User: What surface does my 83-residue minibinder have to cover on its target, an Rrf2 family transcriptional regulator?

Target: MRLSLHSDYALRILMALAATGRQMSVEEIAGQYGISRNHLAKVAQRLQALGYVSAQRGRGGGLTLARGADDVGVGTVVRQFENLEGLVECMDPATSTCPVCGGCGLQNALGGALAAFLAHLDGYTLTDLVPQPSRFRTLLGVA

Starting binder: SRGLSSAEARALAERYLAAIRELQERRDEEFEARGADEEEYNNDPLYYKAYRHNLAARTALNMGDPERALDIALEFVEYLRSQ

Folding the sequences together gives this model.
């Protein structure tokens, strides 16, 4: 099991902005992480729509945090970027073909595990993901 | 060892990383053109495995170890050839 690329990229954009405390372009962030600029741009647009970042337009434009790092819940971000209804095929009511649907304990067990996973992440803020901003900046190669 | 100076190793590692990013951008356009879904993105080696290799190589450059960065970049190129 792994986070989707969109969830992973969302958290990485936020961590870079929190660690630097400054405006960063999509190109700068993508270049330092070594990830697709086009994918990162799509995720950044969604982060802006959700109120996590502000985009500056024009020459020298970029992204800044629109909310304090202490006010960004990791569990909330993951819920907003993950498709949690399709954890297994039988848990997606729109596409399930499971012959035992409605009489199976597996759906309840997996639902409980997912809830526990998200509840654990609800104990973390963006500040908690970057406990040593100076060290994070060095590892990432940003000022 | 490849007999490269630190500056030469850095330049070569950066060239490989830039080429990998260019491949990722071309793959983006292919996926967009055929309407690929998120599962195809998540499982494509040029995104999933490239992320791990690119970050490790970039971090090695930032910590002043360009030969390690070049080793990592070449390892990923060899992985792609094997696909």
């Amino acid at each position: 099991m792994r986070l989707s690329l969109h969830s992973d990229y969302a958290l990485r954009i936020l961590m870079a902005l929190a660690a630097t405390g400054r405006q960063m372009s999509v190109e700068e962030i993508a270049g330092q992480y070594g990830i697709s600029r086009n994918h990162l741009a799509k995720v950044a647009q969604r982060l802006q729509a959700l109120g996590y970042v502000s985009a500056q337009r024009g020459r020298g434009g970029g992204l800044t945090l629109a909310r304090g790092a202490d006010d960004v819940g990791v569990g909330t971000v993951v819920r907003q970027f993950e498709n949690l209804e399709g954890l297994v095929e039988c848990m997606d009511p729109a596409t399930s073909t499971c012959p035992v649907c409605g009489g199976c304990g597996l759906q309840n067990a997996l639902g409980g595990a997912l809830a526990a996973f998200l509840a654990h992440l609800d104990g973390y803020t963006l500040t908690d993901l970057v406990p040593q901003p100076s060290r994070f900046r060095t590892l990432l190669g940003v000022a | 060892s490849r007999g490269l100076s630190s500056a030469e190793a850095r330049a070569l590692a950066e060239r490989y990383l830039a080429a990998i990013r260019e491949l990722q951008e071309r793959r983006d356009e292919e996926f967009e053109a055929r309407g690929a879904d998120e599962e195809e993105y998540n499982n494509d080696p040029l995104y999933y495995k490239a992320y791990r290799h690119n970050l490790a190589a970039r971090t090695a450059l930032n910590m002043g170890d360009p030969e390690r960065a070049l080793d990592i970049a070449l390892e990923f190129v060899e992985y792609l050839r094997s696909q």

Reply: The site takes in the target's N-terminal stretch from Arg2 to Arg12, the helices and connecting loop from Ala30 to Lys42, and a C-terminal patch around Leu139. All structures and binding changes here are computational predictions, not measurements.

User: Tighter or looser binding with threonine in place of the binder's Asp28 and serine in place of its Arg58?

Reply: Looser, by prediction. Neither the starting binder nor this variant can be placed reliably on the target, so contacts offer no explanation. The starting binder remains the parent sequence.

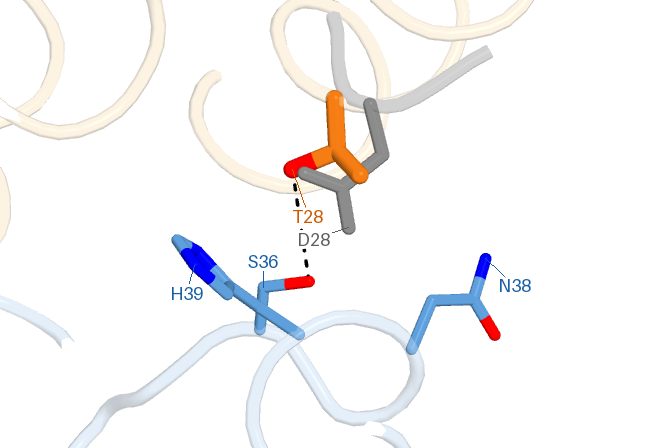
Threonine in place of Asp28 near target Ser36, Asn38 and His39, with the old side chain gray, the new one orange and target residues blue. These views use one predicted model apiece and draw its polar contacts as dashes; the text counts only contacts that most of the models share.

User: Does aspartate in place of Asn42 improve binding?

Reply: Yes, a predicted improvement. The binder now has a well-defined position. Asp42, in its second helix, rests against target Ser4 and Leu5 and hydrogen-bonds to the Leu5 backbone, while its own backbone bonds to target Arg2. Leu5 begins a helix, where exposed backbone NH groups plausibly favor a charged carboxylate over a neutral amide. This becomes the parent sequence.

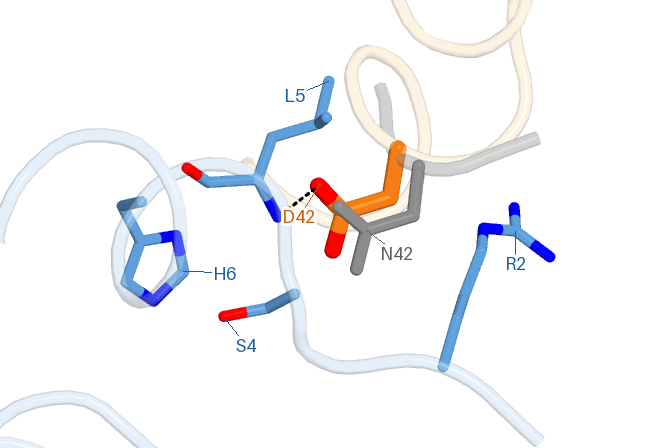
Aspartate in place of Asn42, with target Arg2, Ser4, Leu5 and His6.

User: Does binding get worse or better with alanine in place of Asp42?

Reply: Much worse, the model suggests, and the binder no longer docks convincingly. A methyl group cannot accept the hydrogen bond from target Leu5, which may explain the loss.

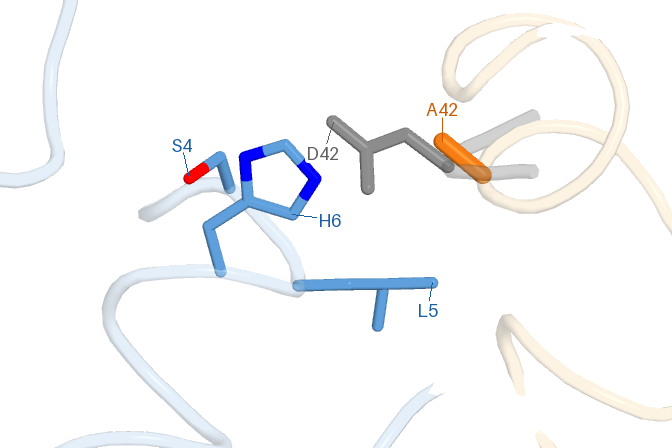
Alanine in place of Asp42, with target Ser4, Leu5 and His6.

User: State whether aspartate in place of Glu38, with phenylalanine in place of Tyr41, is favorable or unfavorable.

Reply: Neither; the pair is predicted to be about neutral. In the second helix, position 38 trades a hydrogen bond to target His39 for contact with His6. Phe41 keeps tyrosine's contact with His39 and adds target Leu5, His6 and Tyr9. Target Arg37 gains a salt bridge with binder Glu25, but also has the like-charged binder Arg21 nearby. Gains and losses may cancel, and neither mutation is kept.

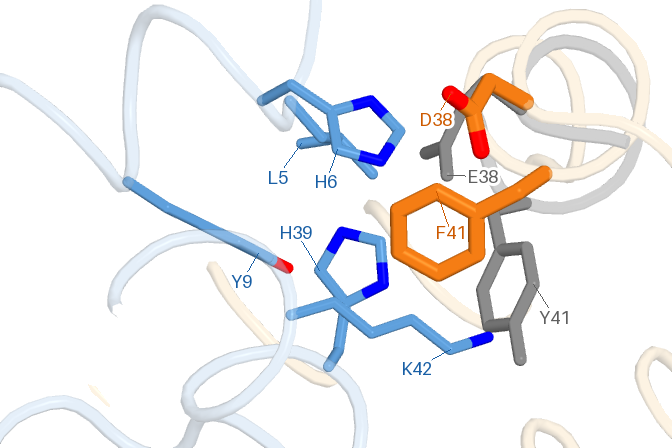
Phenylalanine in place of Tyr41 and aspartate in place of Glu38, with target Leu5, His6, Tyr9, His39 and Lys42.

User: Does glutamate in place of Arg21, with aspartate in place of Glu38, disrupt association?

Reply: No, predicted association is essentially unchanged. Arg21, in the first helix, only grazes target Gly31, and Glu21 finds no lasting partner. The shorter Asp38 loses the bond to target His39 and just brushes His6. The parent sequence stays.

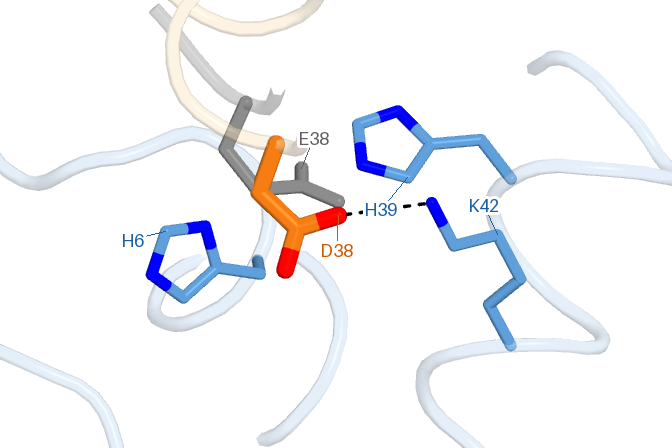
Aspartate in place of Glu38, with target His6, His39 and Lys42.

User: Tighter or looser with asparagine in place of Asp42 and lysine in place of Leu55?

Reply: Much looser in the prediction, with no dependable placement. Position 42 loses its carboxylate, and a charge replaces the third-helix leucine lying against target Tyr33. Either mutation could hurt, and their shares cannot be separated.

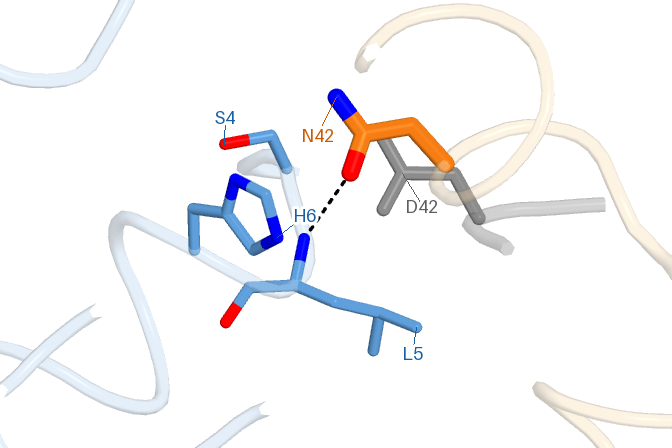
Asparagine in place of Asp42, with target Ser4, Leu5 and His6.

User: Is arginine in place of Gln24, with glutamine in place of Met63, an improvement?

Reply: No, a large computed regression, and the docking becomes uncertain. In the parent sequence, Gln24 skims target Gly34, Ile35 and Ser36, while Met63 sits against target Leu139. Arginine may crowd the loop, or polar glutamine may suit the leucine poorly.

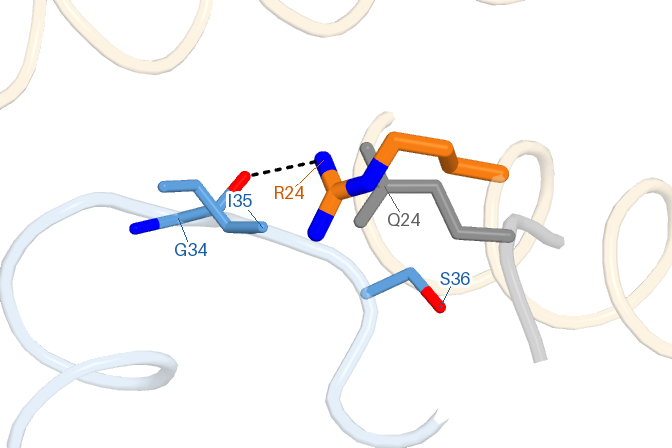
Arginine in place of Gln24, with target Gly34, Ile35 and Ser36.

User: Can you tell me whether binding gets worse or better with arginine in place of Tyr41 and leucine in place of Arg58?

Reply: Worse, according to the model, which finds no clear binding position. Tyr41 normally leans on target His39, and Arg58 lightly touches target Gly31 and Gln32. Arg41 might be repelled by target Lys42, but the leucine could also be responsible.

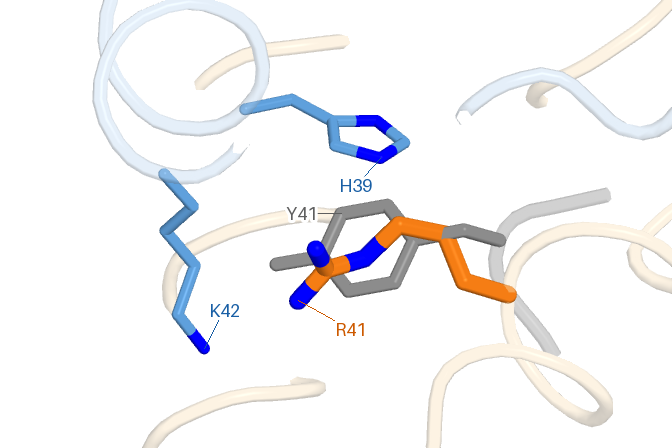
Arginine in place of Tyr41, with target His39 and Lys42.

User: Is alanine in place of Ser6, with serine in place of Asp42, favorable or unfavorable?

Reply: Unfavorable, as computed, and the placement is unreliable. Binder Ser6 has no lasting target contact, so suspicion falls on Ser42, which is short and uncharged, though this pair does not isolate it.

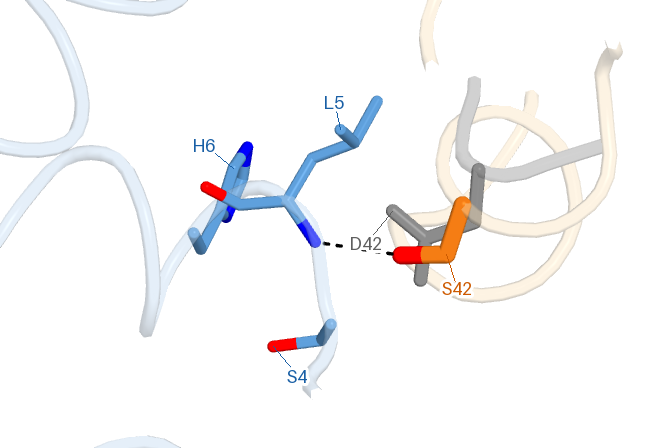
Serine in place of Asp42, with target Ser4, Leu5 and His6.

User: Does aspartate in place of Asn62 disrupt association?

Reply: Yes, severe disruption is predicted, leaving no convincing docked arrangement. Asn62, in the third helix, hydrogen-bonds to the backbone of target Leu139 and Leu140 and touches Gly141. A helix's C-terminal end exposes carbonyl oxygens, which probably need asparagine's donor group and repel aspartate.

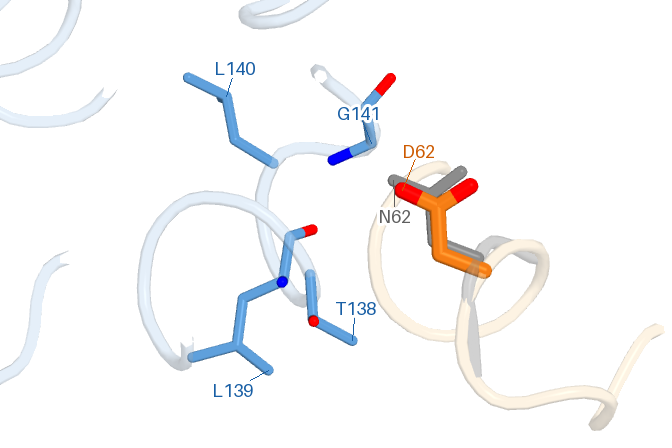
Aspartate in place of Asn62, overlaid on the parent sequence's pose, with target Thr138, Leu139, Leu140 and Gly141.

User: Tighter or looser with glutamate in place of Arg58?

Reply: Much looser, by prediction, with no settled position. This third-helix arginine only brushes target Gly31 and Gln32, so contacts hardly explain the size of the loss. Those residues lie near another helix's C-terminal end, where negative charge may be unwelcome.

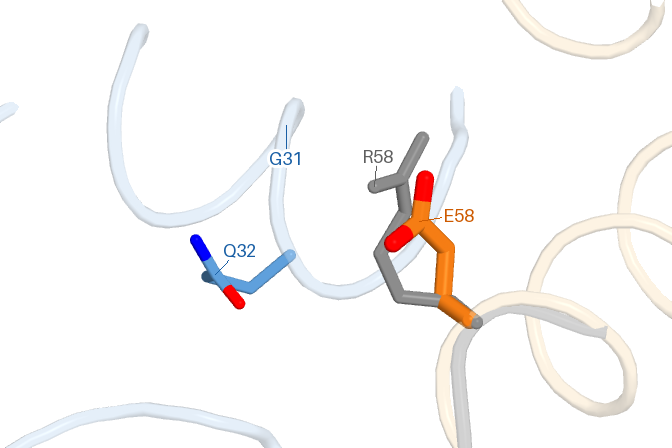
Glutamate in place of Arg58, with target Gly31 and Gln32.

User: Does tyrosine in place of Arg21, with threonine in place of Asp42, improve binding?

Reply: No, the model gives a large regression and cannot place the binder reliably. Threonine lacks the charge that seems to suit the backbone of target Leu5. A bulky ring at position 21, where arginine grazes target Gly31, may contribute too.

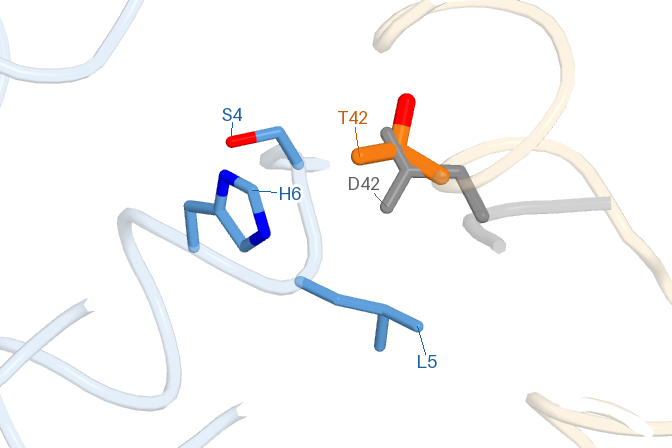
Threonine in place of Asp42, with target Ser4, Leu5 and His6.

User: Is binding worse or better with valine in place of Asp42?

Reply: It is expected to be far worse, and the docking is again uncertain. Valine's branched, nonpolar side chain cannot replace the hydrogen bond to target Leu5, so filling the space appears insufficient.

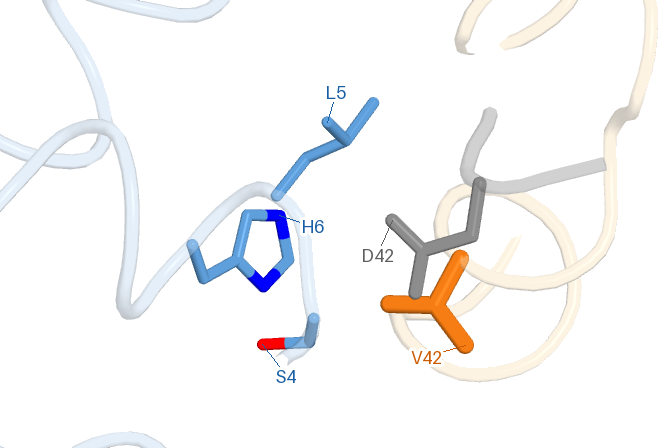
Valine in place of Asp42, with target Ser4, Leu5 and His6.

User: State whether arginine in place of Tyr41, with lysine in place of Arg58, is favorable or unfavorable.

Reply: Unfavorable in the model, with no trustworthy placement. Lysine preserves the positive charge near target Gly31, which hints that replacing the ring against target His39 is costly. Lysine is an imperfect substitute for arginine, however, so either mutation may matter.

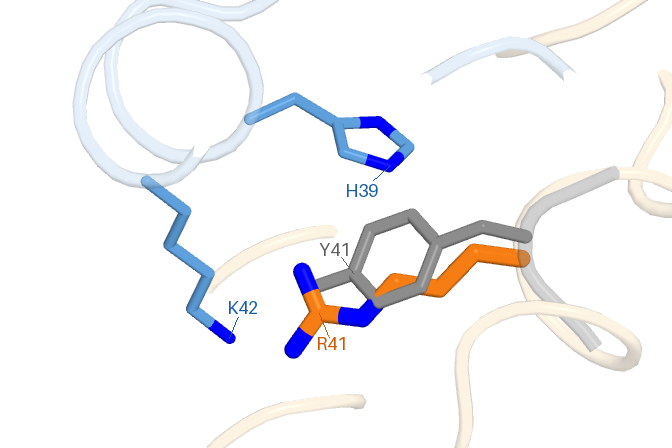
Arginine in place of Tyr41, with target His39 and Lys42.

User: Does glutamine in place of Arg21, with asparagine in place of Glu67, disrupt association?

Reply: No, predicted association is greatly strengthened. Where arginine grazes target Gly31, Gln21 fits against Gly34 and hydrogen-bonds to the Ile35 backbone. Binder Glu25 gains hydrogen bonds to target Ser36 and the Arg37 backbone, although binder Asp28 and Tyr51 lose packing against target Asn38 and Arg12, respectively.

Position 67, in the fourth helix, has no stable target contact before or after. A smaller, neutral residue at 21 plausibly lets the first helix settle onto the loop, but neither mutation is tested alone. Both join Asp42 in the parent sequence.

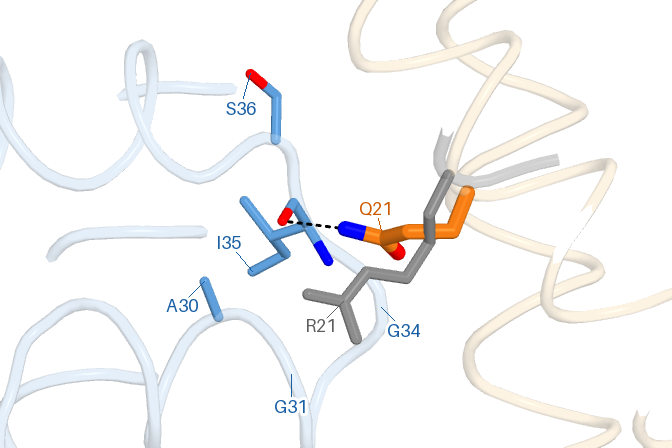
Glutamine in place of Arg21, with target Ala30, Gly31, Gly34, Ile35 and Ser36.

User: Tighter or looser with aspartate in place of Ala18 and methionine in place of Lys49?

Reply: Tighter, as modelled. These positions, in the first and third helices, make no persistent target contact before or after, and binder Tyr48 loses its contact with target Leu5. The contacts do not explain the gain. Both mutations are carried forward.

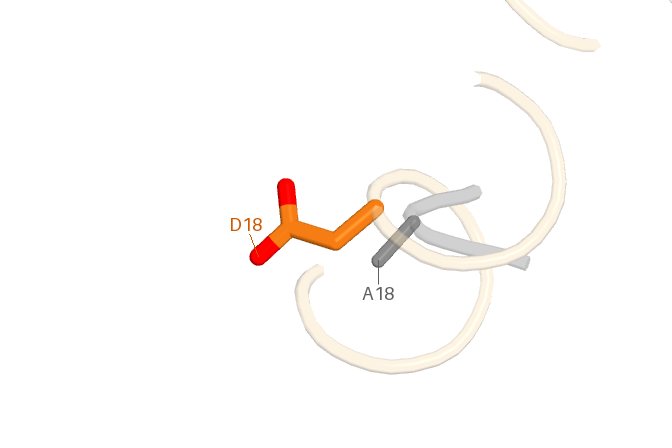
Aspartate in place of Ala18, with no target residue near enough to draw.

User: Which design is best overall?

Reply: That latest variant, which is predicted to bind far better than the start and has a confidently modelled interface. It carries Asp18, Gln21, Asp42, Met49 and Asn67.

Final binder: SRGLSSAEARALAERYLDAIQELQERRDEEFEARGADEEEYDNDPLYYMAYRHNLAARTALNMGDPNRALDIALEFVEYLRSQ

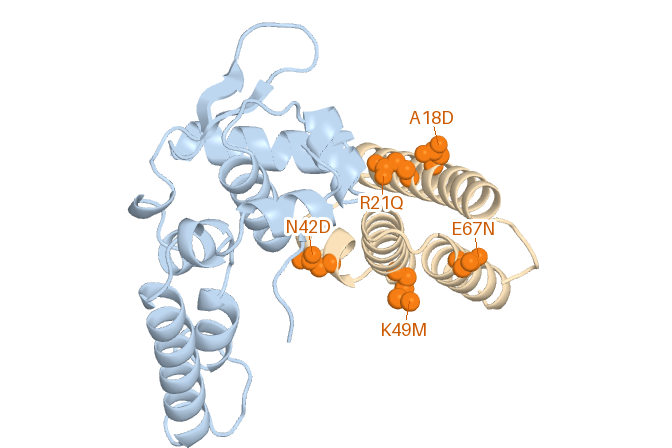
The final complex, with the target pale blue, the binder pale orange and side chains that differ from the start as orange spheres.

User: What does this target want from a binder?

Reply: The predictions favor side chains matched to the target's exposed backbone. The clearest cases are binder Asp42, a carboxylate at target Leu5, and binder Asn62, a hydrogen-bond donor at target Leu139 and Leu140. They also favor keeping binder Arg58, which bonds to the backbone of target Gly31 in the final complex.

Along target Gly34 to His39, the favored design offers polar partners: Gln21, Gln24, Glu25 and Asp28. Binder Glu32 pairs with target Lys42, and binder Tyr41, Tyr47 and Tyr51 cover the area around target His39, Leu5 and Tyr9. The binder's nonpolar Leu55 and Met63 meet target Tyr33 and Leu139. These roles rest on modelled contacts or paired mutations, so they are less certain.

The predictions argue against uncharged residues at binder position 42 and negative charge at 58 or 62. More tentatively, they disfavor positive charge at 24, 41 or 55 and a polar residue at 63.